# Shaping an antibody against a NifU N-terminal domain

A tyrosine flanked along the sequence by a phenylalanine and a lysine marks this site, offering an aromatic face beside a positive charge. The target is a NifU N-terminal domain-containing protein from Sporolactobacillus, possibly a single domain of it, and the binder is an antibody Fv. All structures and effects here are predicted, and none comes from measurement.

Target sequence: MRMKMQHTPNPNAMKFTAEHPIFSERVEIFKNSHTDSPLLKHLIELKGIDSLFGYKDFLTICKVPEAAWENLLPLIENEFDHFQQ

Starting heavy and light chains: VH: QVQLVQSGAEVKKPGSSVKVSCKASGGTLSNYIVSWVRQAPGQGLEWMGGIDPDLGTTNYAQKFQGRVTITADESTSTAYMELSSLRSEDTAVYYCARGDPIEFRGISLGYGDEVIWGQGTTVTVSS VL: QSALTQPASVSASPGQSITISCTGTSSDVGRFDYVSWYQQHPGKAPKLLIFDVSKRPSGVSHRFSGSKSGNTASLTISGLQAEDEADYYCSSDSISEGYVFGTGTKVTVL

This is the structural model for those sequences.
């Protein structure tokens, strides 16, 4: 799935926007939350990810302060590439 | 369509408080951020703060920290702004606005293409 | 307490194009791609014209366009019409101030 990345005012949060809506309602995933979405489950299980916020056509991924986007972005993009619509 | 309907005009004395309401008619405040913006006569727009009603989290502009309280009641689709210790400089039109959230902790005016505003509430502070 | 800097007024004849500047800092306009533009007619609430620097909501005329370079955002109104006579405000997130509006620009159609 192709996603466009944008910085947010929170340096630990990065917004990823799809070409079409992917969420019908607000989605909030924290570490150890239950979700039926394979994409969200795989993302929240990545080391260094704190939480996920899904809304309409975007997913905002929040990392822990200690993690670096340089290390996380390739893993995140890999999960988007394997996601089936 | 969705409209934000605000409470009526208020005349207040210095030192008192005002509480303005903002109700979503034909829609909801769930899944949105609600912000408050004021405009003094002949002046520009000034952001006061906002709330994510689903989480109850707030963010206030530093100028208003300690004087402003923003709350929401999702069961009635209504947000509230209370400004205390009123002064003549607080005379303004007060607007609510609703926009998309972007993440859990970032509260601003709201994001996206669906930012809508209430009609405004005139608050006059005079002795 | 800083506001984004806009010209106080801009005038042009019908059919002309105008550009309104919105100058901030590296802590707001220069940092984020969340610049919005609002139109406000006298006695009315503001209306969203542009979001995310350059995107138009559904129902907003293609005559309105937005851009940004460095710390300065710009709104261009092409093919100026009488109903475009209004006040225009830019806005941005700010790491130091939360959320900030511009000083406002009165557009007069001659």

Numbering runs sequentially along each chain. At the start, heavy CDR-H3 lies across the target's strands, reaching Phe30, Phe53 and Tyr55. Heavy Asp52 and Asp54 pair with target Arg26, heavy Asp100 and Glu114 pair with target Lys56, and the light chain gathers around target Pro9.

## Round 1: heavy Phe104 to Ile

Should heavy Phe104 to Ile be adopted, the target is predicted to be held more tightly. The CDR-H3 phenylalanine spreads over target Glu28, Phe30, Ser51, Leu52 and Phe53, whereas isoleucine concentrates on the two aromatic rings. Next door, heavy Glu103 gains a hydrogen bond to target Asn10 and contact with Thr60, so the smaller hydrophobe may let the loop settle better. The mutation is kept.

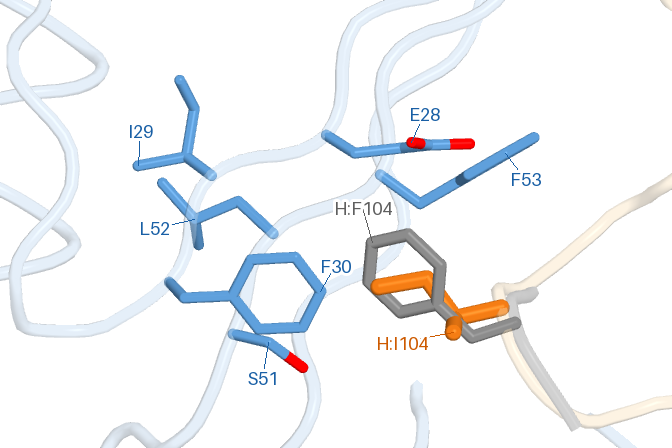
Heavy Phe104 to Ile near target Phe30 and Phe53, with the old side chain gray, the new one orange and target residues blue. Dashes in these pictures mark polar contacts in a single prediction; the text follows the consensus of the predictions, so the two can differ.

## Round 2: heavy Tyr32 to Asp

The binder bearing heavy Tyr32 to Asp underperforms the best design so far in the prediction. This CDR-H1 tyrosine only grazes target Tyr55, and the variant cannot be placed reliably. The ring may support neighboring loops, but the contacts do not settle the cause. Tyr32 stays.

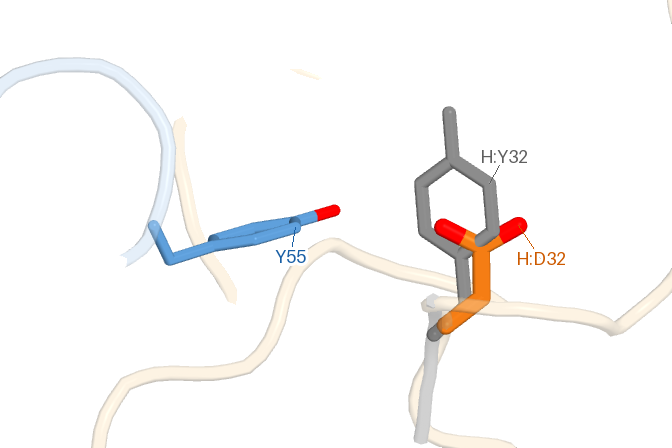
Heavy Tyr32 to Asp, laid onto the earlier pose, beside target Tyr55.

## Round 3: heavy Gly106 to Phe

Given heavy Gly106 to Phe, the model expects improved binding. Glycine makes no lasting contact from this CDR-H3 position, while phenylalanine rests against target Pro9, a common pairing of nonpolar rings that plausibly explains the gain. Heavy Arg105 also acquires a hydrogen bond to target Ser51, and light Tyr34 loses one to the backbone of target His7. Phe106 carries forward.

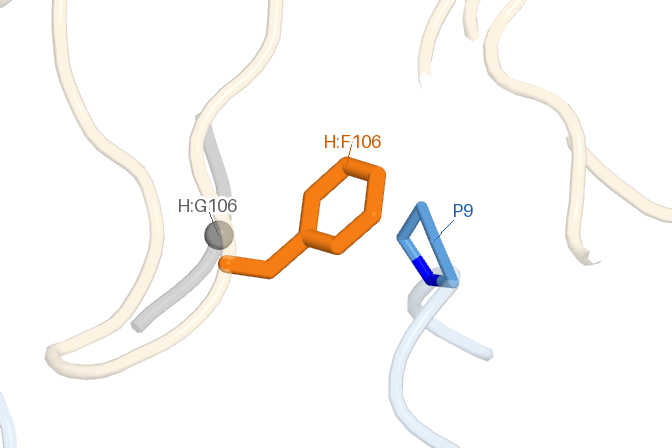
Heavy Gly106 to Phe beside target Pro9.

## Round 4: heavy Glu103 to Leu

With heavy Glu103 to Leu, the predicted hold on the target is far weaker. The CDR-H3 glutamate hydrogen-bonds to target Asn10 and lies against Thr60. Leucine cannot make that bond, which may be why the variant finds no dependable pose. Glu103 remains.

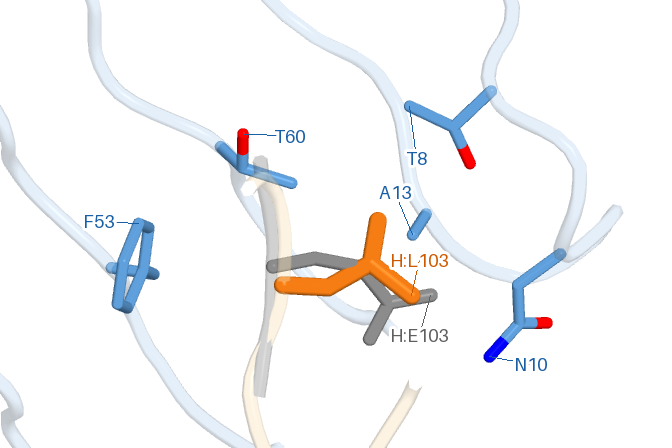
Heavy Glu103 to Leu among target Asn10, Ala13 and Thr60.

## Round 5: heavy Asn31 to Ser

The binder bearing heavy Asn31 to Ser is computed to outperform the best design so far. Both residues bond to target Tyr55 through the CDR-H1 backbone, but serine trades asparagine's packing against that tyrosine for contact with target Arg26. The shorter side chain perhaps fits more easily between the two. Ser31 is adopted.

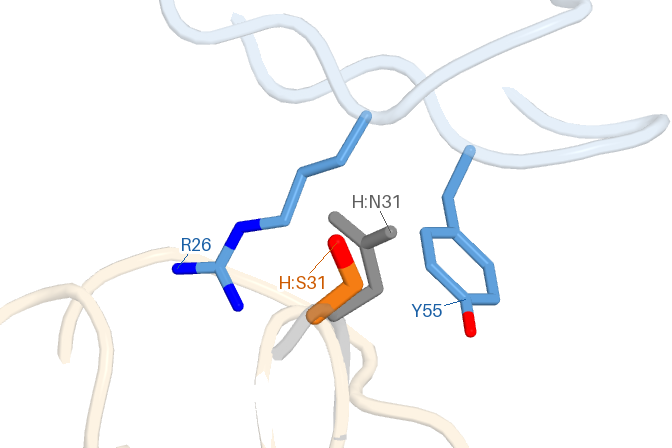
Heavy Asn31 to Ser with target Arg26 and Tyr55.

## Round 6: light Asp93 to Arg

Given light Asp93 to Arg, expected binding is sharply diminished. The CDR-L3 aspartate sits against target Pro9, and the arginine variant has no trustworthy placement. Added length or reversed charge could be responsible, and this mutation cannot separate them. Asp93 is retained.

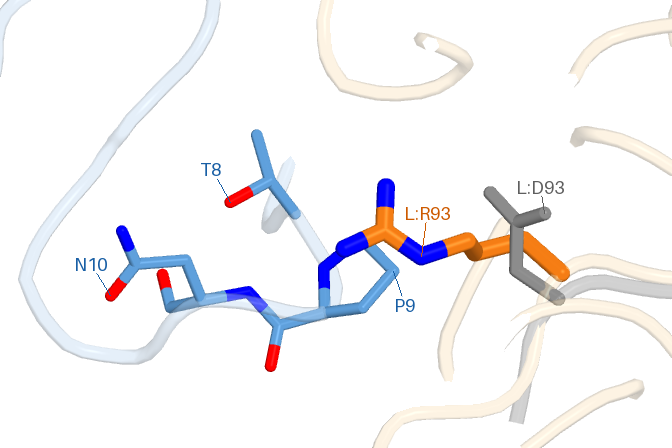
Light Asp93 to Arg, laid onto the earlier pose, near target Thr8, Pro9 and Asn10.

## Round 7: heavy Ile104 to Ser

Should heavy Ile104 become Ser, the modelled grip is much weaker. Isoleucine by now covers target Glu28, Phe30 and Phe53, while serine merely brushes Glu28 and Phe53. Heavy Glu103 also loses its packing against target Asn10, and heavy Arg105 its bond to Ser51. With round 1, this suggests that the aromatic patch needs a hydrophobe of moderate bulk, which also steadies its neighbors. Ile104 stays.

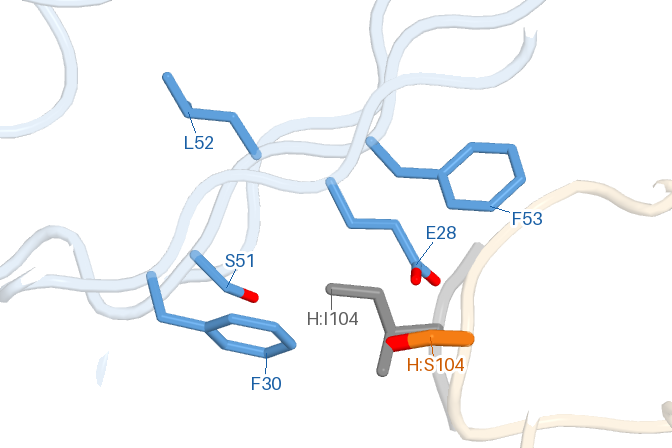
Heavy Ile104 to Ser facing target Glu28, Phe30 and Phe53.

## Round 8: heavy Glu103 to Gln

The binder bearing heavy Glu103 to Gln falls far below the best design so far in predicted binding. Glutamine keeps contact with target Thr60 but gives up Ala13 and the hydrogen bond to Asn10. Heavy Arg105 also loses its salt bridge to target Asp50 and its bond to Ser51. Since glutamine nearly matches glutamate in shape, the carboxylate itself appears to matter. The mutation is dropped.

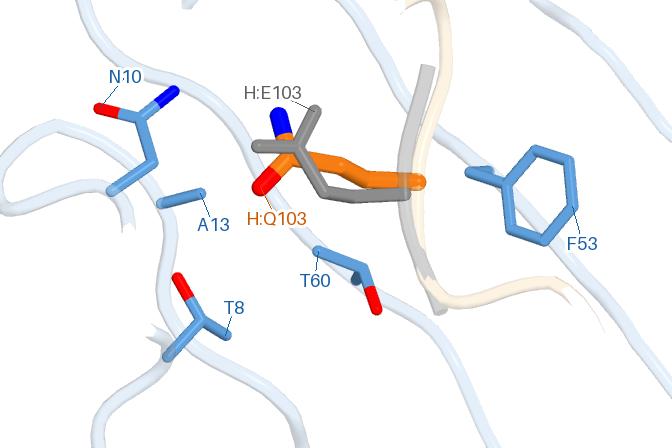
Heavy Glu103 to Gln with target Asn10, Ala13 and Thr60.

## Round 9: heavy Phe106 to Trp

Given heavy Phe106 to Trp, the model expects greatly reduced binding. Phenylalanine lies against target Pro9, but the tryptophan variant yields no reliable complex. Its double ring may be too large for the space beside the proline. Phe106 remains.

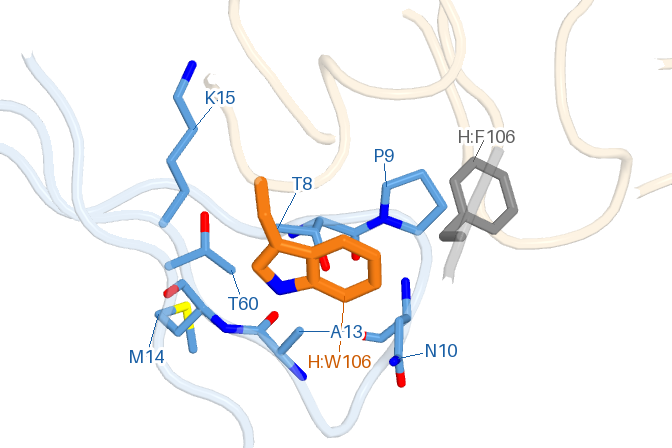
Heavy Phe106 to Trp, laid onto the earlier pose, near target Thr8, Pro9 and Asn10.

## Round 10: light Ser94 to Leu

If light Ser94 becomes Leu, the target is predicted to be held far more weakly. This CDR-L3 serine has no consistent target contact, and the variant's position is uncertain, so contacts offer no explanation. Leucine might disturb the loop's own shape. Ser94 stays.

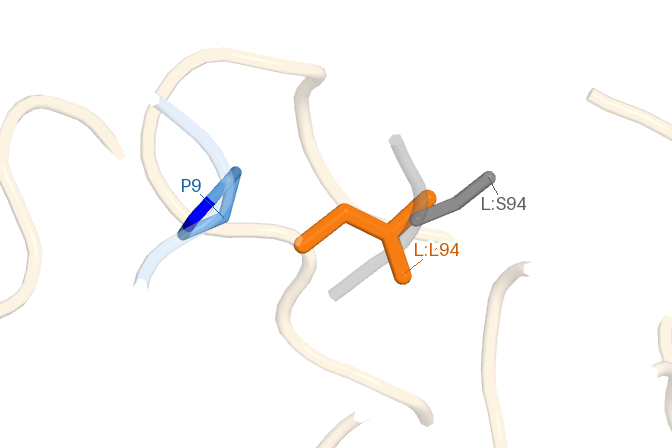
Light Ser94 to Leu, laid onto the earlier pose, near target Pro9.

## Round 11: heavy Phe106 to Asp

The binder bearing heavy Phe106 to Asp is predicted to trail the best design so far. Aspartate only skims target Pro9 and Asn10, and a new contact between heavy Ile102 and target Phe58 does not compensate. Across glycine, tryptophan, aspartate and phenylalanine, the proline seems best served by a single nonpolar ring. Phe106 is kept.

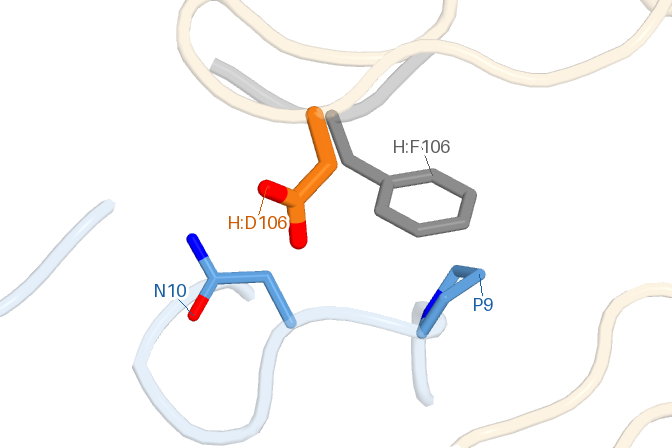
Heavy Phe106 to Asp beside target Pro9 and Asn10.

## Round 12: heavy Asp52 to Gln

Given heavy Asp52 to Gln, computed binding is greatly diminished. The CDR-H2 aspartate forms a salt bridge with target Arg26, whereas neutral glutamine finds no steady partner and the pose shifts. Heavy Asp54 loses its packing against Arg26, and heavy Ser31 and Pro101 lose their links to target Tyr55. The salt bridge therefore seems to position this whole side of the interface. Asp52 stays.

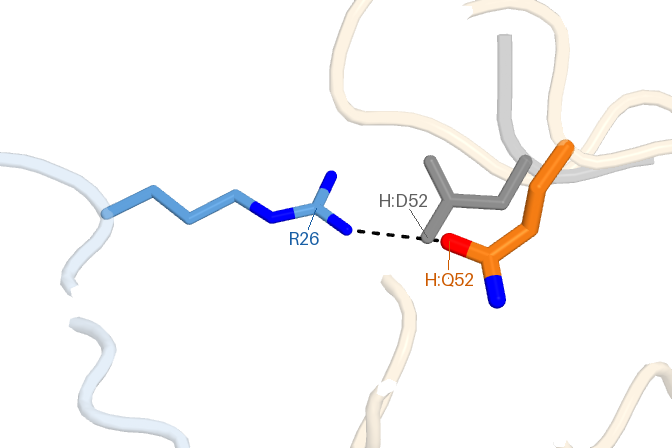
Heavy Asp52 to Gln opposite target Arg26.

## Round 13: heavy Arg105 to Tyr

Should heavy Arg105 to Tyr be adopted, a tighter hold is expected. The CDR-H3 arginine makes a salt bridge with target Asp50 and a hydrogen bond to Ser51. Tyrosine hydrogen-bonds to Asp50 instead and lies against target Cys62. Keeping a polar link while adding nonpolar contact apparently outweighs the lost charge pair. Tyr105 joins the design.

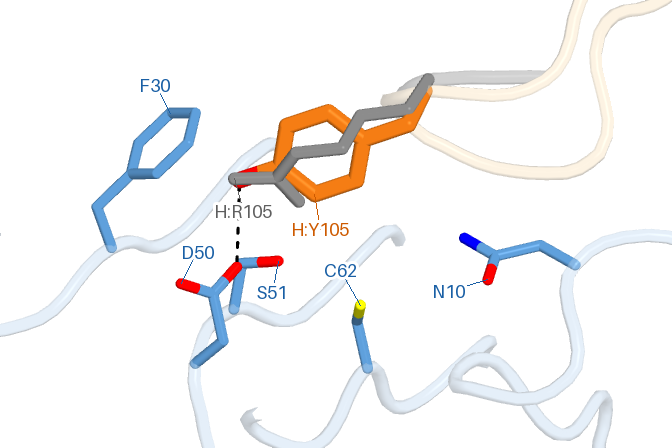
Heavy Arg105 to Tyr among target Asp50, Ser51 and Cys62.

## Round 14: heavy Asp54 to Tyr

The binder bearing heavy Asp54 to Tyr underperforms the best design so far in the model. The CDR-H2 aspartate forms a salt bridge with target Arg26 but sits near the like-charged Glu28. Tyrosine touches both and removes the repulsion, yet forfeits the bridge, which seems to be worth more. Asp54 remains.

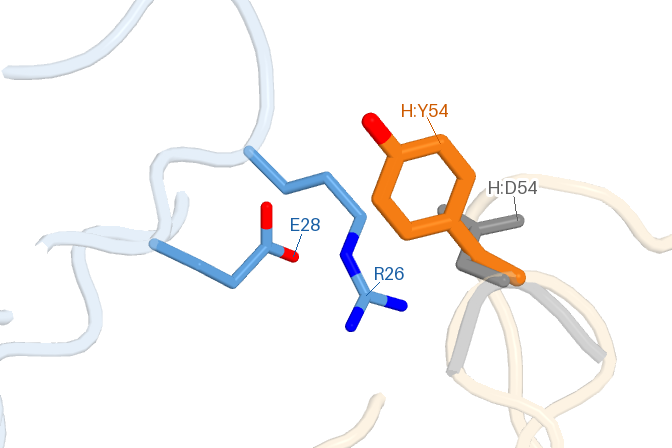
Heavy Asp54 to Tyr beside target Arg26 and Glu28.

## Round 15: heavy Glu103 to Asp

Given heavy Glu103 to Asp, the model expects essentially unaltered binding. Aspartate preserves the hydrogen bond to target Asn10 and the contacts with Ala13 and Thr60, though packing against Asn10 lapses, as does a bond from light Tyr34 to target Lys15. Set beside leucine and glutamine, this suggests that the acidic group matters more than its reach. With no clear gain, Glu103 stays.

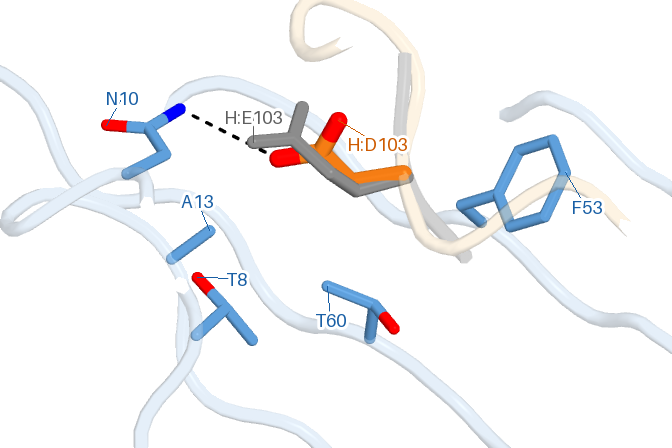
Heavy Glu103 to Asp with target Asn10, Ala13 and Thr60.

## Round 16: heavy Asp100 to Glu

With heavy Asp100 to Glu, the target is predicted to be held more weakly. Both acids at this CDR-H3 position lie against target Tyr55, hydrogen-bond to it and form a salt bridge with Lys56. The contacts leave the decline unexplained, although the longer side chain may pay more to hold the same arrangement. Asp100 is retained.

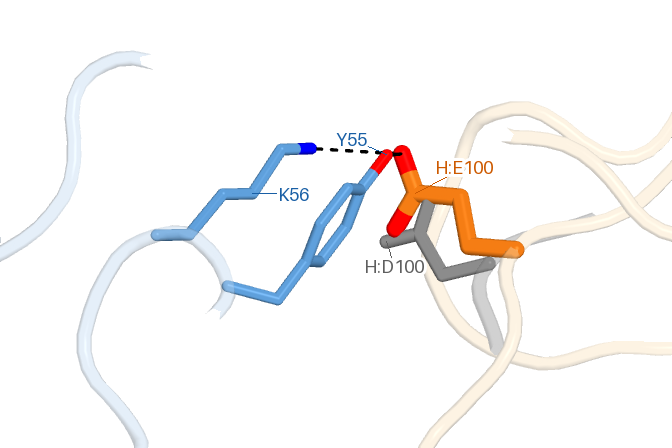
Heavy Asp100 to Glu beside target Tyr55 and Lys56.

## The resulting design and what the target wants

The best design overall comes from round 13 and carries four heavy-chain mutations: Asn31 to Ser, Phe104 to Ile, Arg105 to Tyr and Gly106 to Phe. Its predicted binding is far better than that of the starting design, with moderate confidence in the modelled interface.

Final heavy and light chains: VH: QVQLVQSGAEVKKPGSSVKVSCKASGGTLSSYIVSWVRQAPGQGLEWMGGIDPDLGTTNYAQKFQGRVTITADESTSTAYMELSSLRSEDTAVYYCARGDPIEIYFISLGYGDEVIWGQGTTVTVSS VL: QSALTQPASVSASPGQSITISCTGTSSDVGRFDYVSWYQQHPGKAPKLLIFDVSKRPSGVSHRFSGSKSGNTASLTISGLQAEDEADYYCSSDSISEGYVFGTGTKVTVL

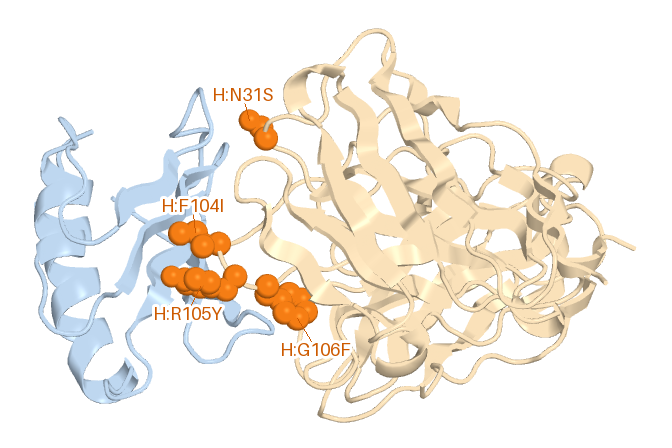
The whole final complex, with the target pale blue, the binder pale orange and side chains that differ from the start as orange spheres.

The predictions favor an interface centered on heavy CDR-H3. They prefer a compact hydrophobe at heavy 104 against target Phe30 and Phe53, tyrosine at heavy 105 reaching Asp50 and Cys62, and phenylalanine at heavy 106 on Pro9. Heavy 103 needs a carboxylate toward target Asn10, and either length serves.

Around that center, they favor aspartates at heavy 52 and 54 for target Arg26, aspartate at heavy 100 for Tyr55 and Lys56, and a small serine at heavy 31. They argue against neutralizing the acids at heavy 52, 54 or 103, lengthening heavy Asp100, placing a small polar residue at heavy 104 or 106, or enlarging heavy 106 to tryptophan. Heavy Tyr32, light Asp93 and light Ser94 are best left alone on present evidence, though each faces only one substitution here.